# Mutations in a minibinder against a glutathione S-transferase family protein

The target is a glutathione S-transferase family protein from Gammaproteobacteria, possibly a single domain of it. Its binding site is broad and mostly helical, mixing hydrophobic side chains with polar and acidic ones.

Target sequence: MSIRKITGKEPSLFKLYYYPNNANLAPHFLLHHLNADYELLLVDKKTNSQKSADYLRLNPAGRIPTLVVDDLVIFESPAICMHICELHPESNLMPALGSPQRPLFYQWLAFLNNTLQAELMVRYYPHRHTNEEATIPNIIAAQEDRIADVLSIINGQLEHNE

Starting 85-residue binder: SRLDEALDRVEARLESPPKLEPDDLLNGLELYAKVYRIRYAEDNPDKDPDEFNVDMLQGLMVGIPLVRAGRMTLEEFLEVMEETR

Predicted starting complex, target first:
């Protein structure tokens, strides 16, 4: 039986729209780690359900994931993760608001999603970036160099946090 | 190559735990699998994107540190991975 501490308000149910092996994994790890009350709702990419009218009403980008909690509908995996962390400040997963570490948390989250992820997408889906198959090896080689630079920055950060 | 070198440095940092405990060994092997999946996608560009999806790597960058910090067990990590397979 659920026990409410102070407010008496029932816990919110997180509805996470997902597809296997996709960007829903990060918020999924957080929901599980925090023992949140959540439900997983499949958006079947094999039947193009991410482009259905019902799903596009929730996520106009037609991408996975989307989180629905109470009246909030939110997409973009890093934004979803930040929101989950805001709702669970006792977890210490995100630095406190006003702390000098909070902007650095935003910086690294954006770096992973806007820099590393973008370079990886070009490396592993090069056909989306050329109409000529013969140029694909050149795209892959260039992206591997860029990814190596990005990973070197991440490795440097990990050494400092030891 | 520079990518291979950067991946090797990540692998080297992850390999230290396997020497200590059985749970540390399993954590190291899982981290290995994820790094090697980046390399395997490199070797298998015609694979079904849904089998190896670059988008999941960011989720692994949440789950793996939680396991290494002792805030999530390997069993819990695997339960999350299985819940959406």

Initially, binder helix 1 lies along the target between Glu144 and Glu162, while helices 3 and 4 cover target Leu25, Phe29 and their neighbours. Each variant is compared with its parent, the best design so far. All structures and outcomes here are computed predictions, untested by experiment.

## E30Y+A41L+E79R

Once E30Y+A41L+E79R is in the sequence, predicted affinity is higher. Binder Glu30 has no stable partner, whereas Tyr30 hydrogen-bonds to target Ser77 and rests against Pro78, Leu109 and Asn113. A ring tipped with a hydroxyl plausibly suits this partly nonpolar patch, though its effect is not isolated. Binder Leu41 meets target Tyr124 as alanine did, and Arg79 makes no lasting contact. This variant becomes the parent.

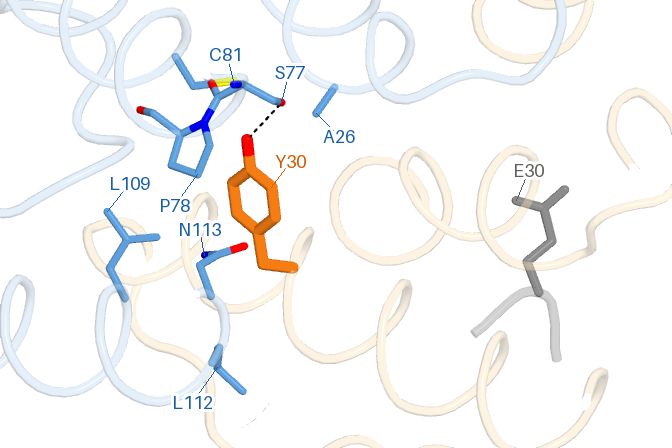
E30Y with the old binder overlaid on the new pose, showing the old side chain in gray, the new in orange, and target residues including Ser77, Pro78 and Leu109 in blue. The close-ups each come from a single predicted structure, whose polar contacts are dashed; a bond that most other predictions lack is treated as absent in the text.

## N27R+N53G+V62F

With N27R+N53G+V62F, the binder is expected to bind about as tightly. Binder Arg27 gives up asparagine's contacts with target Phe105, Trp108 and Leu109, and position 53 stays marginal. In a shifted pose, binder Phe62 meets target Leu30 and Cys81 instead of Ala26 and Phe29. Gains and losses may cancel, and the parent is kept.

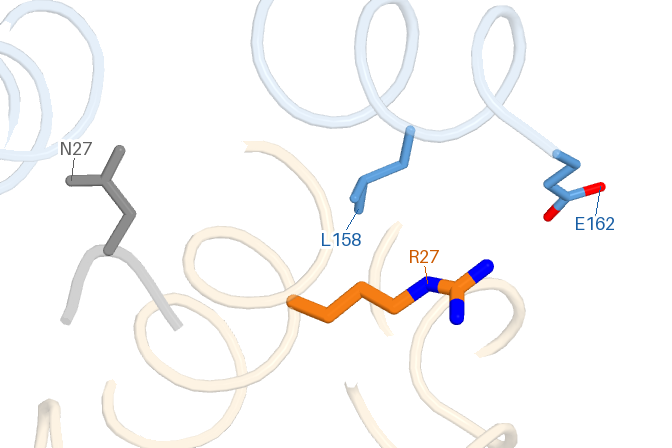
N27R near target Leu158 and Glu162, with the binders overlaid.

## K19M+L25I+I38A

The K19M+L25I+I38A variant is predicted to bind less tightly than the parent. Binder Ile38 covers target Leu116 and Leu120, which alanine seems too short to reach. Binder Ile25 loses leucine's contact with target Leu93, Met19 finds no partner, and the pose moves. Reduced hydrophobic contact is a likely cause.

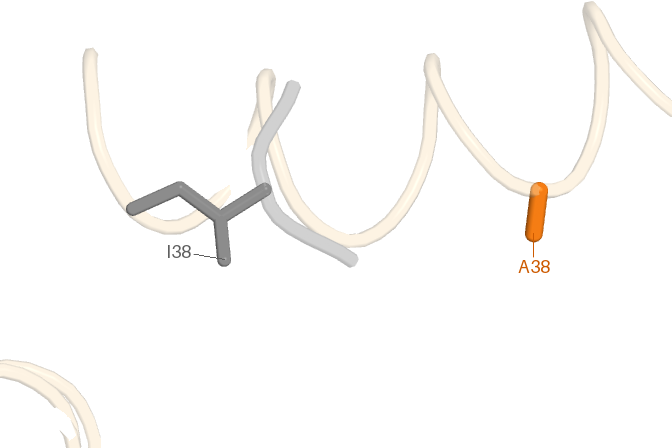
I38A, with the old binder overlaid on the new pose.

## L3Y+P22S+E76H

The predicted binding verdict for L3Y+P22S+E76H is a decline. Binder Tyr3 retains leucine's contacts with target Glu144 and Ile147, binder position 22 remains peripheral, and His76 settles against target His32. These local changes do not explain the result, although the salt bridge from binder Glu42 to target Arg123 is lost elsewhere.

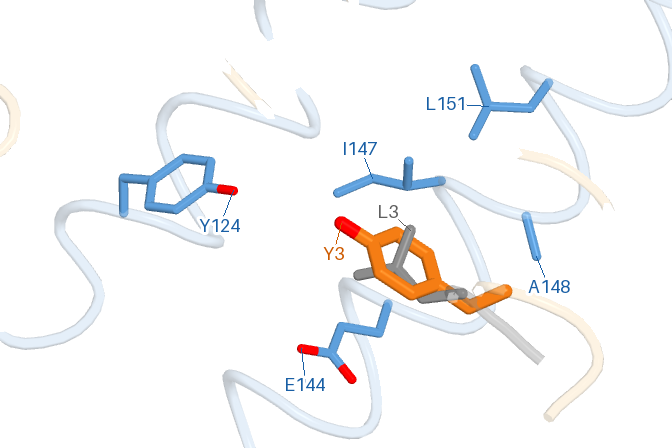
L3Y beside target Glu144, Ile147 and Ala148.

## Y30K+D50N

Once Y30K+D50N is made, the modelled binder grips the target more loosely. Binder Lys30 keeps none of tyrosine's hydrogen bonds or packing. Binder Asn50 forfeits aspartate's salt bridge to target Arg128 and hydrogen bond to Tyr125, and the pose shifts. Losing either the ring or the negative charge could be responsible.

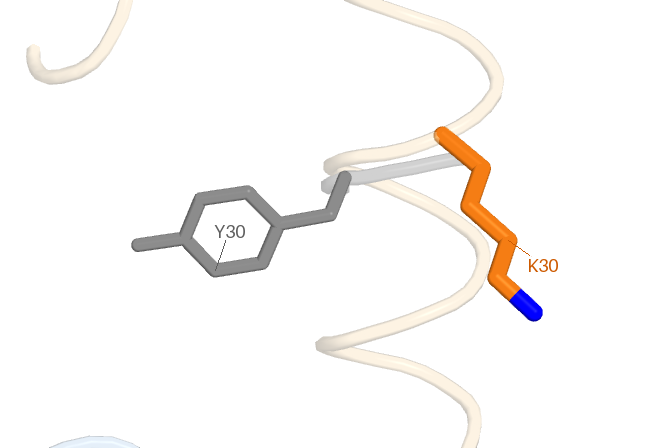
Y30K, with the old binder superimposed on the new pose.

## N27S+E42V+T84N

Once N27S+E42V+T84N is in the sequence, predicted affinity is much higher. Binder Asn84 trades threonine's contact with target Tyr18 for a hydrogen bond to the Asn21 backbone and packing against Leu25. The smaller binder Ser27 keeps only target Phe105, and Val42 gives up the salt bridge to target Arg123. Meanwhile, binder Leu20 gains target Trp108 and Gln157, so a better seated loop may contribute. All three mutations are carried forward.

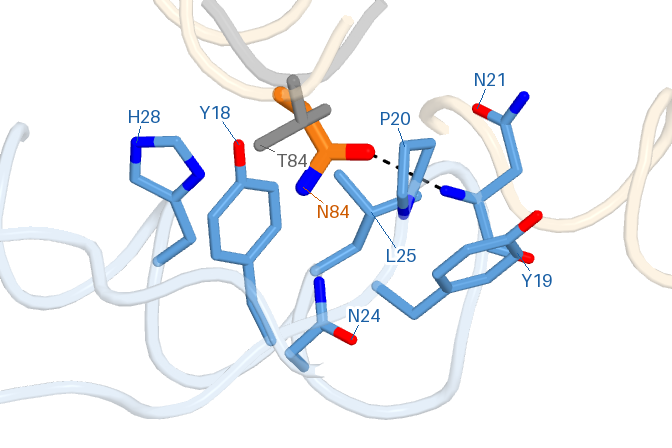
T84N among target Tyr18, Asn21 and Leu25.

## L20Y+E83R

With L20Y+E83R, the binder is expected to bind far less tightly. Binder Leu20 nestles against target Trp108, Gln157 and Leu158, with its backbone bonded to Gln157 and Asn161. Tyrosine holds none of these, perhaps because it is too bulky. Binder Arg83 keeps glutamate's hydrogen bond to target Tyr38 but loses the one to His28.

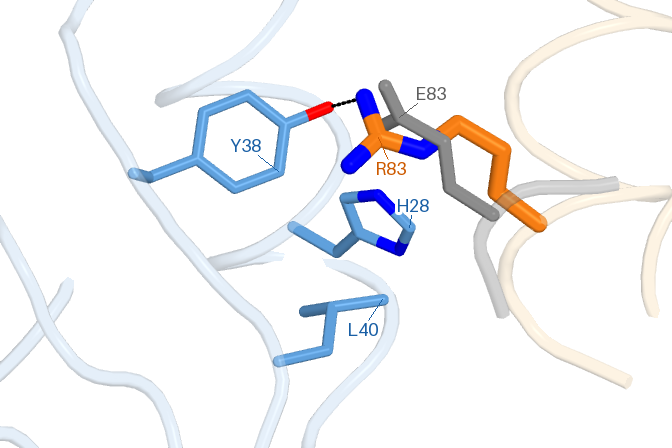
E83R beside target His28, Tyr38 and Leu40.

## M56K+V62F

The M56K+V62F variant is predicted to bind more tightly than the parent. Binder Lys56 reaches target Asn21, where methionine had no stable contact. Binder Phe62 keeps valine's partners, target Ala26, Phe29 and Leu30, and may cover them more fully. V62F also appeared in an earlier neutral combination, so any benefit may depend on context. This variant becomes the parent.

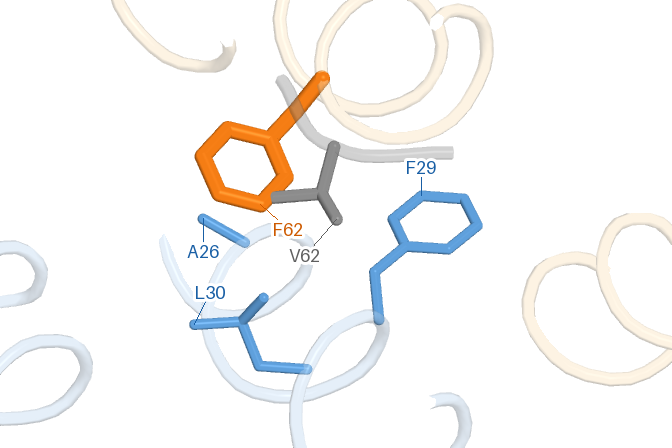
V62F against target Ala26, Phe29 and Leu30.

## P22A+D23S+L26Y

For P22A+D23S+L26Y, the computed verdict is much weaker binding. Binder Tyr26 gains target Leu30 and Leu109 but loses Met82, while nearby binder Tyr30 loses its bond to the target Ser77 backbone. The larger ring may crowd its neighbour. Binder Ala22 also drops proline's contact with target Gln101, and position 23 stays marginal.

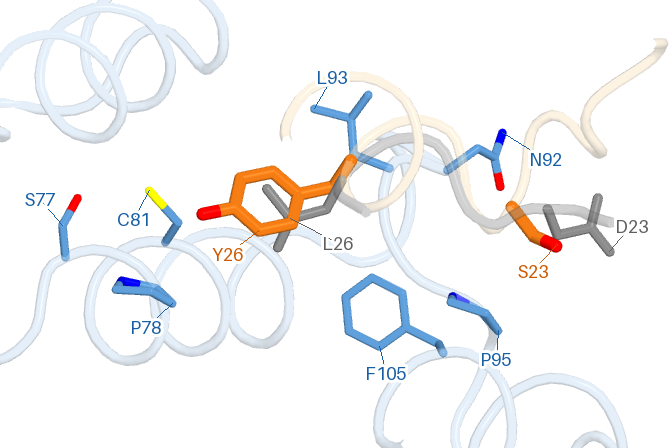
L26Y and D23S with target Cys81, Asn92, Leu93 and Phe105.

## L20I+L31V+K56T

Once L20I+L31V+K56T is made, the predicted grip is far looser. Binder Ile20 loses all of leucine's contacts, and Val31 keeps target Leu112 and Leu158 but no longer reaches Ile154. New hydrogen bonds from binder Thr56 to target Asn21 do not compensate. As both tyrosine and isoleucine disengage, position 20 seems to need leucine's shape as well as its hydrophobicity.

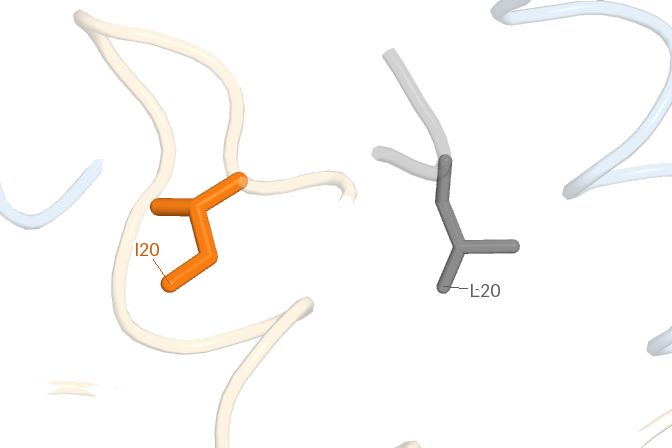
L20I, with the old binder overlaid on the new pose.

## S27G+L29F

Once S27G+L29F is in the sequence, computed affinity is much lower. Both binder positions only graze the target in the parent, and neither holds a contact afterwards. The backbones of binder Lys19 and Leu20 lose bonds to target Asn161 and Gln157, respectively. Glycine may loosen helix 2 and the preceding loop, but the direct contacts explain little.

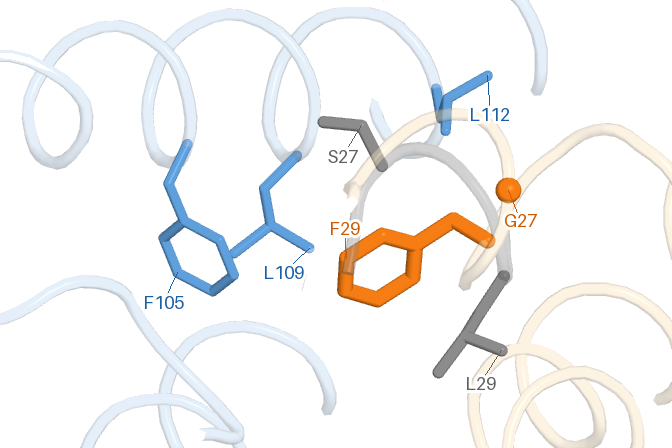
S27G and L29F with target Phe105, Leu109 and Leu112, binders overlaid.

## V10I+S27K+L31I

With V10I+S27K+L31I, the binder is expected to bind less tightly. Binder Ile10 exchanges target Leu151 for Leu158, binder Ile31 keeps leucine's partners, and Lys27 lies against target Phe105 and Trp108. Binder Leu20 loses that same tryptophan, which suggests the new contact comes at the loop's expense.

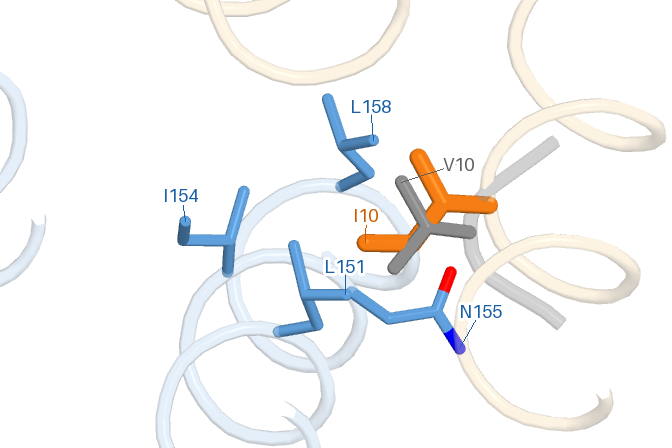
V10I among target Leu151, Ile154, Asn155 and Leu158.

## K19E+E21N+S27A

The K19E+E21N+S27A variant is modelled as binding less tightly than the parent. Binder Glu21 touches target Leu104 and hydrogen-bonds to Trp108 and Gln157, while the shorter asparagine does neither. Binder Glu19 loses the backbone bond to target Asn161. Binder Ala27 meets target Phe105, apparently too little to offset the loop's losses.

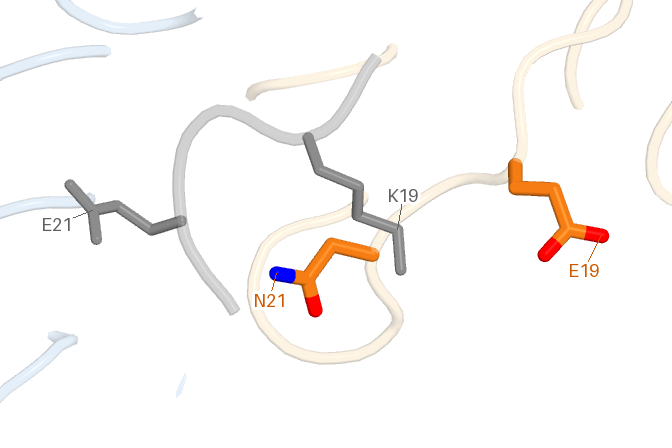
E21N and K19E, with the old binder overlaid on the new pose.

## K34N+K56R+E83F

With K34N+K56R+E83F in the binder, predicted binding holds steady. Binder Phe83 replaces hydrogen bonds to target His28 and Tyr38 with packing against His28 and Leu40. Binder Asn34 swaps a bond to target Gln117 for contact with Leu116, and binder Arg56 adds a bond to target Asn21. These exchanges appear to balance, and the parent is kept.

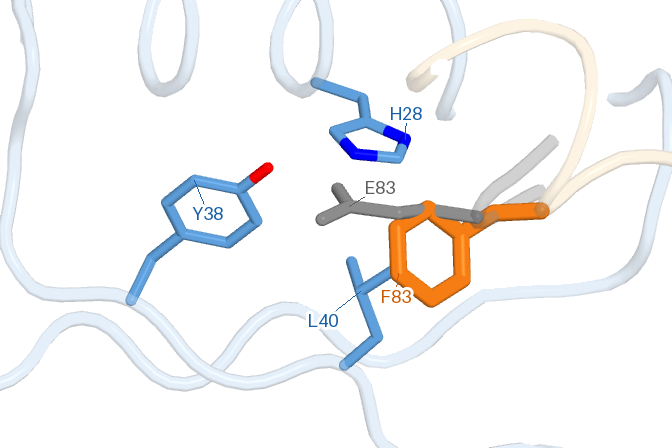
E83F beside target His28, Tyr38 and Leu40.

## S27I+F52L+G59I

Once S27I+F52L+G59I is made, the binder is expected to grip far more loosely. Binder Ile27 engages target Phe105, Trp108 and Leu109 more than serine does, but binder Leu20 again loses Trp108. Neither Leu52 nor Ile59 of the binder holds a target contact, so they may instead disturb its own packing.

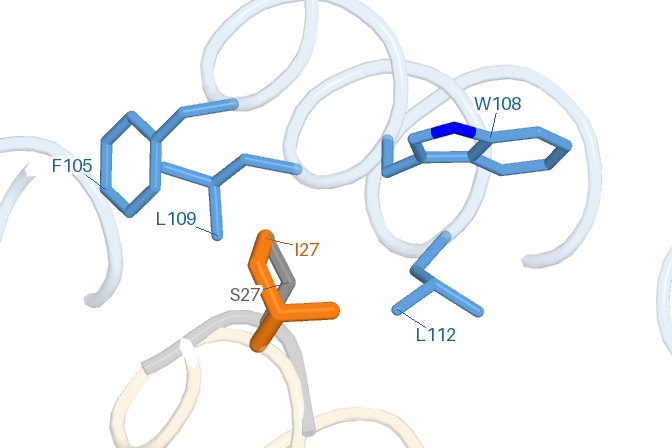
S27I among target Phe105, Trp108, Leu109 and Leu112.

## E21R+L31Q+F77H

Once E21R+L31Q+F77H is in the sequence, predicted affinity is much lower. Binder Gln31 hydrogen-bonds to target Gln157 but abandons Ile154 and Leu158, nonpolar partners that probably suit an amide poorly. Binder Arg21 loses glutamate's hold on target Leu104, Trp108 and Gln157. Binder His77 still meets target Phe29.

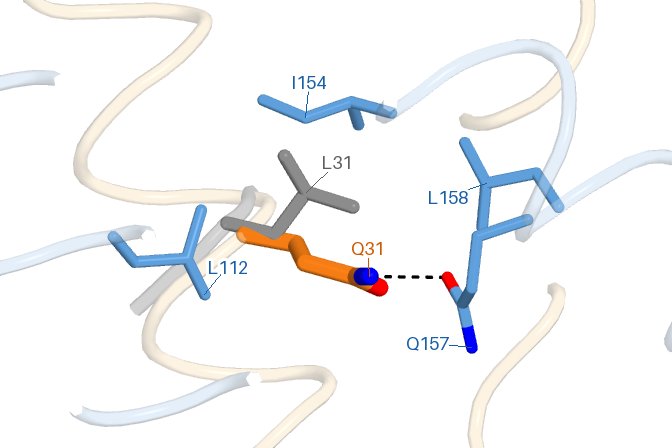
L31Q among target Leu112, Ile154, Gln157 and Leu158.

## The final design and the target's preferences

The best design is the M56K+V62F variant, carrying N27S+E30Y+A41L+E42V+M56K+V62F+E79R+T84N overall. It is predicted to bind far more tightly than the start, with a confidently modelled interface.

Final sequence: SRLDEALDRVEARLESPPKLEPDDLLSGLYLYAKVYRIRYLVDNPDKDPDEFNVDKLQGLMFGIPLVRAGRMTLEEFLRVMEENR

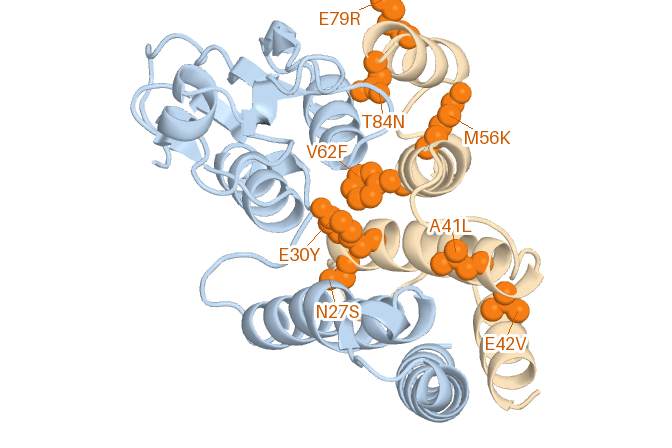
The final complex, with the target pale blue, the binder pale orange and side chains that differ from the start as orange spheres.

Because mutations came in groups, preferences at single positions are inferences. The predictions favor a binder loop with Leu20 and Glu21 seated on target Trp108 and Gln157. On binder helix 2, they favor a small serine at 27, tyrosine at 30 bonded to target Ser77, and aliphatic Leu26, Leu31 and Ile38 against hydrophobic patches. Binder Phe62 covers the surface around target Phe29, while polar Lys56 and Asn84 meet target Asn21. Binder Arg2 and Arg13 pair with target acids, and position 83 appears to accept either glutamate or phenylalanine.

The predictions disfavor combinations that reshape binder Leu20, replace Glu21 or Tyr30, enlarge Leu26, shorten Leu31 or Ile38, or make position 31 polar. They also argue against adding local contacts at the cost of the loop's hold on the target.